# Fitting a minibinder to a mixed nonpolar and polar site

How can a small helical protein cover greasy side chains while satisfying the charges and backbone groups of the loops beside them? That is the problem posed by this site on cytokinin riboside 5'-monophosphate phosphoribohydrolase from Chloroflexota. All structures and binding outcomes here are computer predictions, not measurements.

Target sequence: MNHLTSVCVFCGASAGTRPVYREAAAQLGRELSARRIRLIYGGGSVGLMGELARACLQHQGEVIGVIPHPLTARETSGEPVGEWIVVDTMHERKATMASLADAFIALPGGFGTLEELFESITWGQLGIHRKPIGILNVAGYFDPLLTLIDHAVAEGFIAPLYRQLFVVADTPITLLDRLAEHETPPGLVQWLSADET

Starting binder, 82 residues: SRFYELYLLFKLIMKNNPDIKEKVSKMSDEEFVKFARKLFKLLLRELYGIDAGDGDEFYDEEIREEVEELVDLAYRWWKENR

Modelled complex:
């Protein structure tokens, strides 16, 4: 069992074309707050990012945004949503978010969200972190991606063990339950360390 | 180094893997350098698709210089944080 006290969420700067995406972000925010799980996110105030963070705060949850140095950040504006941690580079931002979070969740989003999701998965495969990763598959948004991943496993580009790096669910409640139960496979650096014994 | 981010990943690996950090803290200087070299070669392979060589050997002099620079950064960090 994983004890979830903080979750890092990757999601879009847009809200998508259907209201179901915004509704799911709000539901996740409420559920995180109800469970007293701190939200770690990229600090944006628009789209699904904004919806998620505001829903958390509206239900007395804690929110930490990890923001690149203000001189390089294009998405920081106005008053912060929740608390901010300012870092110097995008690499430090990713490392800080990974360090603060006990788990990761992807909501729908564009290339930036997909990049963050795959980096989190790759870091888990390497053993850079050992934390559970969840995909909130709102209205089937991620179905094409999951098909591609399963195809990559079948074609031998992804080892079957590492398909186990993430879990999928349709609702925030189910996803958080699955994250709490998930057993993360050992990463490649764990094998390297074992060879040194 | 064009691979400086790998040094940041090394630090994150130490932070997130206390079992590895404990083993590494007990290493000699020579053992740590060999471990760090293997680690950066693994990261180059898996993240960049670069096969730097087997064991202590390198296939490419430019890659060797990049890796040894990272090892030096990791070694300095390790000496300060033992």

Each round edits the current lead, the best binder so far.

## Round 1

Binder L42, in helix 3, rests against target L188 and V189. What does L42R do?

Prediction: Binding is essentially unchanged, and the edit is not kept. Arginine touches target V189 and W191, so its long stem may stand in for leucine.

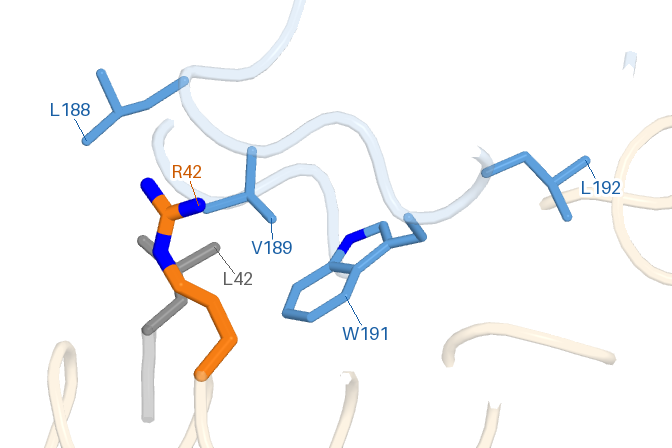
L42R beside target L188, V189 and W191, with the old side chain gray, the new one orange and target residues blue. These views use one predicted model apiece and draw its polar contacts as dashes; the text counts only contacts that most of the models share.

## Round 2

In helix 1, binder N16 hydrogen-bonds to the backbone of target I128. How does N16L fare?

Prediction: Binding should stay about level, so N16 remains. Leucine lies against target A98, S99 and I128, perhaps making up in packing what it loses in hydrogen bonding.

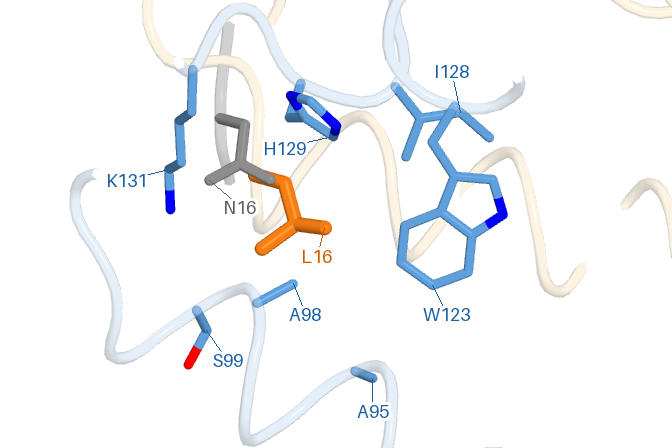
N16L among target A98, S99 and I128.

## Round 3

Binder I13 touches target I128 and V189, binder L39 meets target V189 and L192, and binder L47 meets target L126. What follows from I13S/L39P/L47R?

Prediction: The set is expected to impair binding and is dropped. The binder cannot be placed reliably. Lost hydrophobic surface and a proline within helix 3 are plausible causes, but their effects cannot be separated.

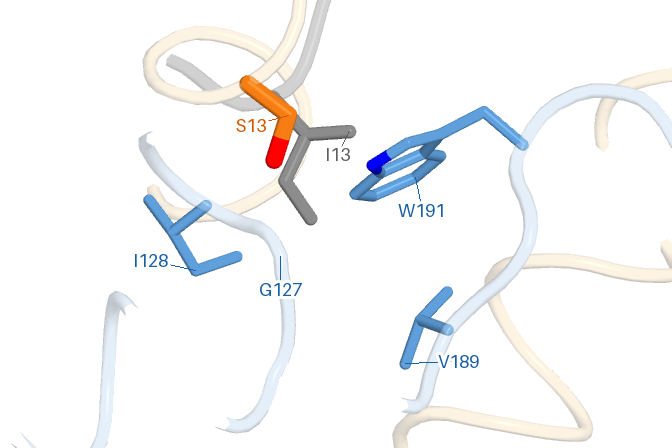
I13S near target I128, V189 and W191.

## Round 4

Binder K23, in helix 2, only grazes target S193, A194 and T197. What about K23Q?

Prediction: No real change in binding emerges, and K23 stays. Glutamine hydrogen-bonds to target S193, but binder N17 loses its bond to target R130, possibly cancelling the gain.

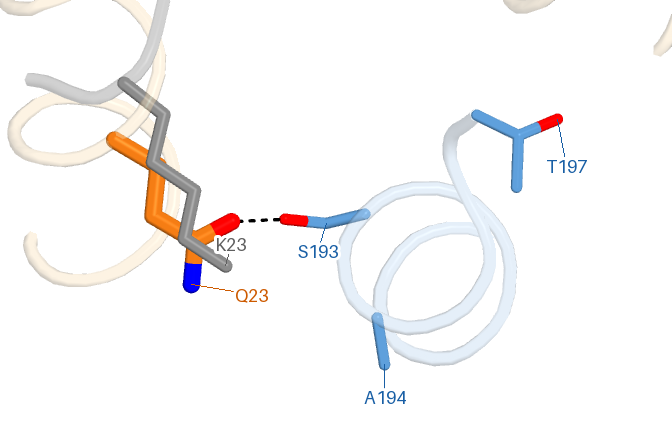
K23Q beside target S193, A194 and T197.

## Round 5

Binder K15, in helix 1, leans on target S99 and hydrogen-bonds to it. What is the effect of K15T?

Prediction: The edit is predicted to improve binding and joins the current lead. Threonine makes no lasting target contact, while binder D19 gains a hydrogen bond to target Q190. Removing a positive charge near the target loop bearing R130 and K131 may be what helps.

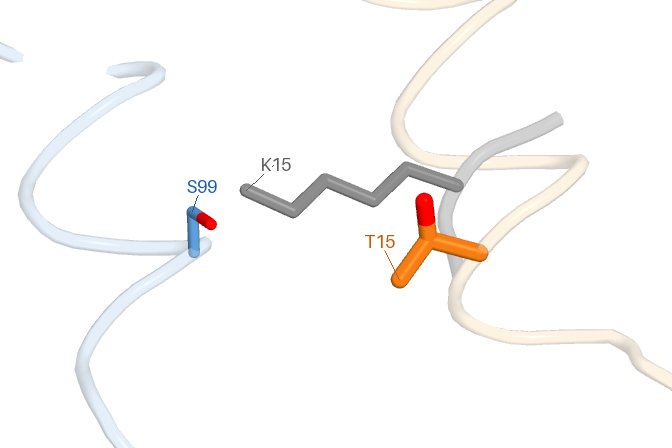
K15T next to target S99.

## Round 6

Binder F3 sits in a loop without persistent target contact. How does F3Y compare?

Prediction: Computed binding is much the same, so F3 is retained. Tyrosine also stays off the target, presumably leaving its hydroxyl with no partner there.

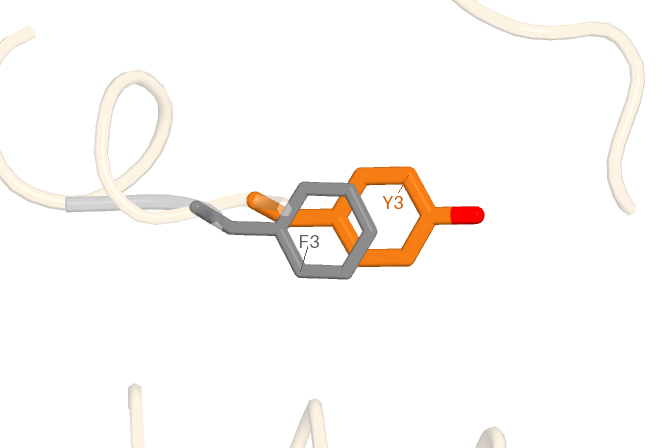
F3Y, with no target residue close enough to draw.

## Round 7

In the current lead, L39 of helix 3 sits against target L192. What happens with L39K?

Prediction: Lysine is expected to impair binding and is rejected. It forms a salt bridge with target E196 and a hydrogen bond to the backbone of target W191. However, the binder shifts, and its N16 and N17 lose their bonds to the target backbone, which probably outweighs the gains.

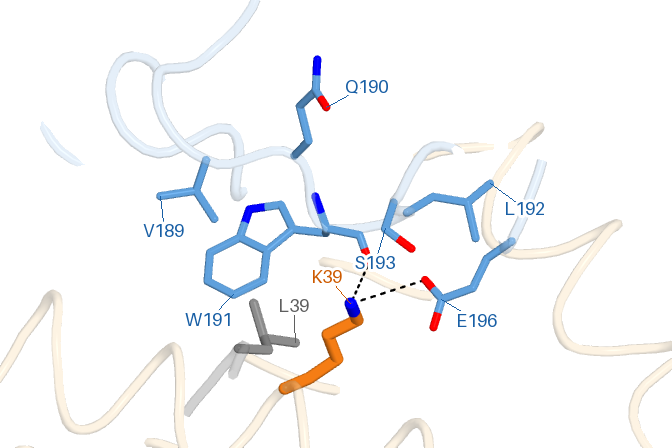
L39K among target W191, L192 and E196.

## Round 8

Binder D19, in helix 2, pairs with target R130 and Q190, while binder F35 and L39 touch target L192. What comes of D19L/F35L/L39D?

Prediction: Together these are predicted to impair binding severely, and none is kept. No dependable bound structure emerges. Removing a salt bridge and placing a carboxylate against leucine could both contribute.

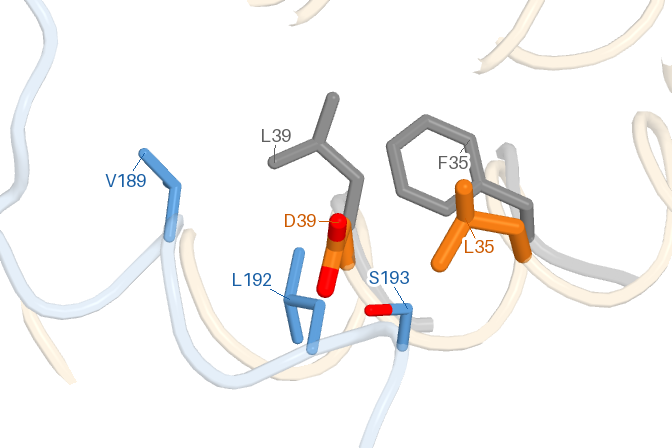
L39D and F35L laid onto the earlier design's pose, near target V189, L192 and S193.

## Round 9

Binder T15 has no regular partner on the target. What does T15E bring?

Prediction: Glutamate is computed to improve binding and is carried forward. It hydrogen-bonds to target S99, and binder L8 and L12 gain contacts with target H91 and W123, respectively. Lysine also reached S99, so the order of glutamate over threonine over lysine suggests that charge matters here.

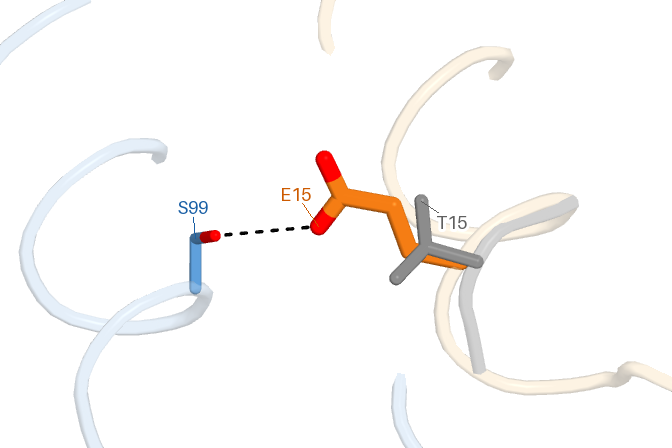
T15E next to target S99.

## Round 10

Binder M27, in a loop, brushes target E196. In helix 3, binder F35 now only skims target L192, S193 and E196, and binder Y48 has no stable contact. How does M27Y/F35W/Y48K fare?

Prediction: The combination is predicted to improve binding greatly, and all three edits enter the current lead. Y27 meets target A194, W35 covers target L192 and S193, and K48 stays unengaged. Binder K23 and K38 gain hydrogen bonds to the target backbone. The larger aromatic side chains may help seat this target loop, though no single edit can take the credit.

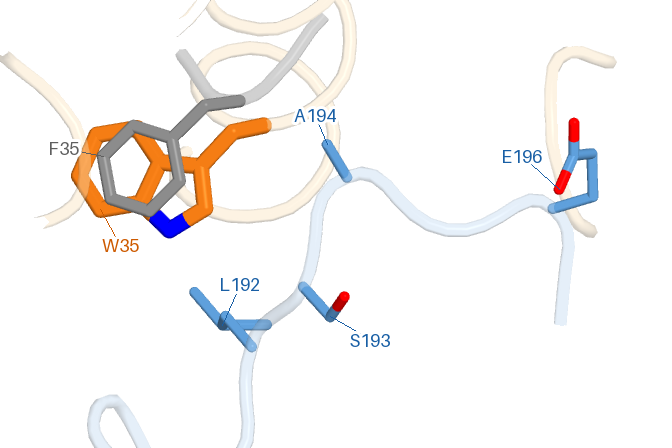
F35W beside target L192, S193 and A194.

## Round 11

Binder L8, in helix 1, contacts target H91 and E92. What does L8F change?

Prediction: It is expected to impair binding, so leucine stays. Phenylalanine touches only target E92, suggesting that a rigid ring fits this helix surface less well.

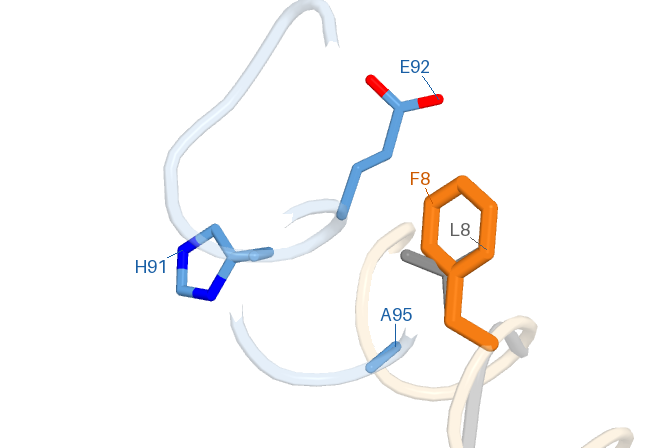
L8F facing target H91, E92 and A95.

## Round 12

Binder K38, in helix 3, hydrogen-bonds to the backbone of target S193 and D195. What follows from K38A?

Prediction: Modelled binding holds steady, and the edit is not adopted. Alanine hardly reaches target L192 and T197. Lysine's bonds may be worth little because water competes for them.

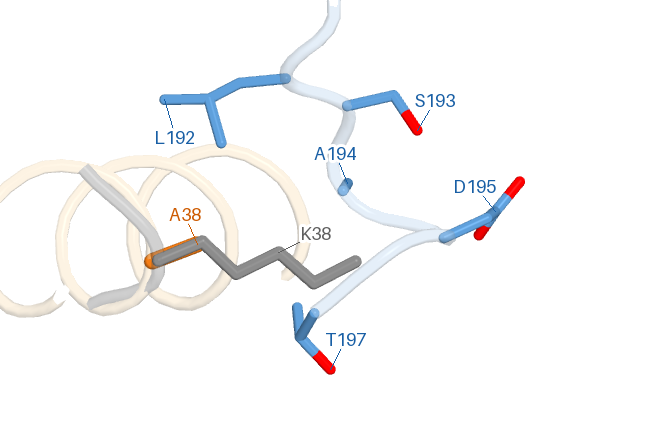
K38A near target L192, S193, D195 and T197.

## Round 13

Binder K34, also in helix 3, makes glancing contact with target A194. How does K34M compare?

Prediction: The two should bind similarly, so K34 remains. Methionine settles against target A194 and E196, but binder E46 loses touch with target L188, perhaps an even trade.

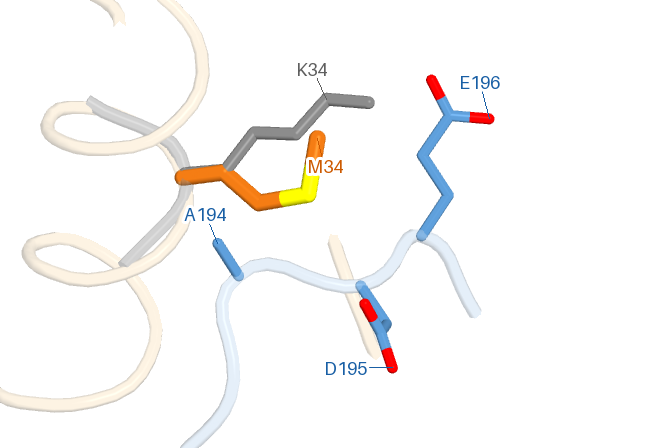
K34M beside target A194, D195 and E196.

## Round 14

Binder E46, in helix 3, lies along target L126 and L188. What does the charge reversal E46K do?

Prediction: It has little computed effect and is not kept. Lysine still touches target L126, so the carbon stem probably matters more than the charge.

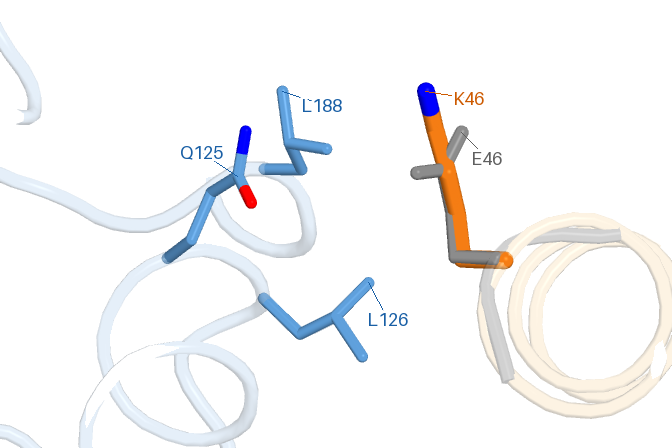
E46K near target Q125, L126 and L188.

## Round 15

Binder D19 forms a salt bridge with target R130 and a hydrogen bond with target Q190. What about D19E?

Prediction: Binding is expected to be comparable, and D19 stays. Glutamate preserves both interactions, so the site apparently accommodates an extra methylene.

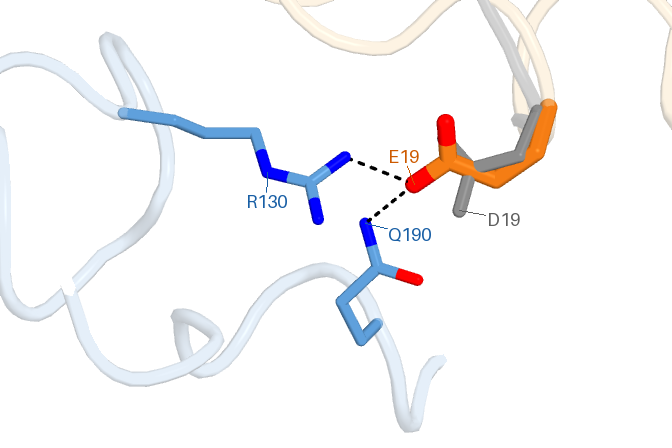
D19E with target R130 and Q190.

## Round 16

Binder L39 still rests on target L192. What is the effect of L39G?

Prediction: Glycine is predicted to impair binding sharply and is discarded. It scarcely contacts target W191 and L192, and binder N17 and D19 lose their hydrogen bonds to target Q190. As with lysine, replacing leucine seems to unsettle the surrounding polar contacts, and glycine may also loosen the helix.

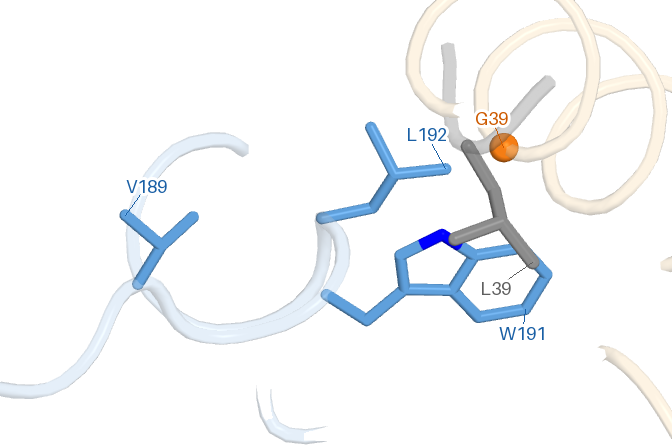
L39G near target V189, W191 and L192.

## Round 17

Binder L9 touches target W123 and I128, binder E46 meets target L126 and L188, and binder L47 also meets L126. What comes of L9Y/E46I/L47Y?

Prediction: The set is computed to impair binding heavily, leaving the current lead in place. Y9 keeps both partners and I46 keeps only target L188. Y47 contacts target T122, L126 and I128, hydrogen-bonding to the T122 backbone. These contacts do not explain so large a loss, though the rings may crowd the interface.

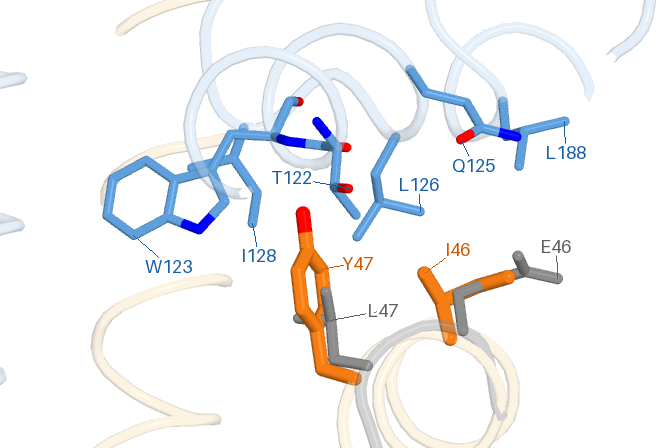
L47Y and E46I among target T122, L126, I128 and L188.

## Round 18

Binder E5, in helix 1, touches target H91, while binder Y27 and E31 both meet target A194. How does E5D/Y27W/E31T fare?

Prediction: These edits are expected to impair binding substantially and are dropped. D5 and W27 keep their partners, but T31 barely reaches target A194, and binder D19 and K23 lose hydrogen bonds to the target. A looser hold on this target loop is a possible cause, with no one edit isolated.

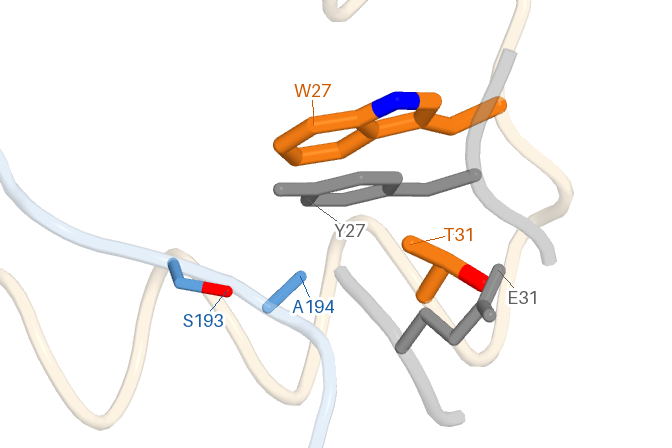
Y27W and E31T beside target S193 and A194.

## What does this target want from a binder?

The best design comes from round 10. It differs from the start by K15E/M27Y/F35W/Y48K and is predicted to bind far better.

Final sequence: SRFYELYLLFKLIMENNPDIKEKVSKYSDEEFVKWARKLFKLLLRELKGIDAGDGDEFYDEEIREEVEELVDLAYRWWKENR

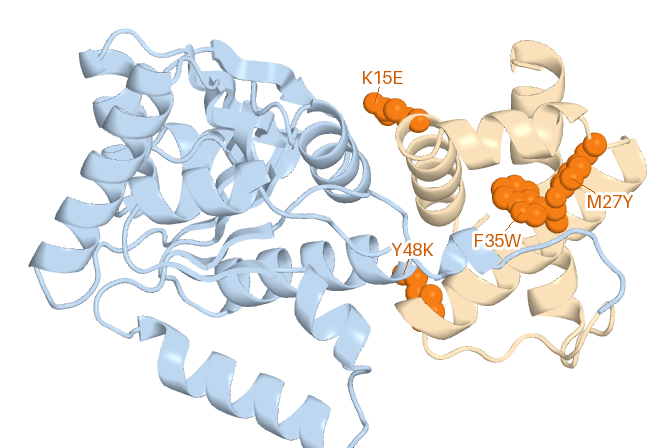
The final complex, with the target pale blue, the binder pale orange and side chains that differ from the start as orange spheres.

The predictions favor an aliphatic core: binder L9, L12 and I13 around target I128, binder L47 on target L126, and binder L39 on target L192. Single edits support leucine most clearly at binder position 39, and also at position 8, facing target H91 and E92.

Around that core, they favor glutamate at binder position 15 and the pair Y27 and W35 along target L192 to A194, a pair introduced only together with K48. Either acid at binder position 19 can pair with target R130. Binder positions 3, 16, 23, 34, 38, 42 and 46 each tolerate the one substitution tried alone.

The predictions argue against lysine at binder position 15, phenylalanine at 8, and lysine or glycine at 39, as well as the combined edits tried in the aliphatic core. A new hydrogen bond or salt bridge does not by itself improve predicted binding, especially when it comes at the cost of the existing fit.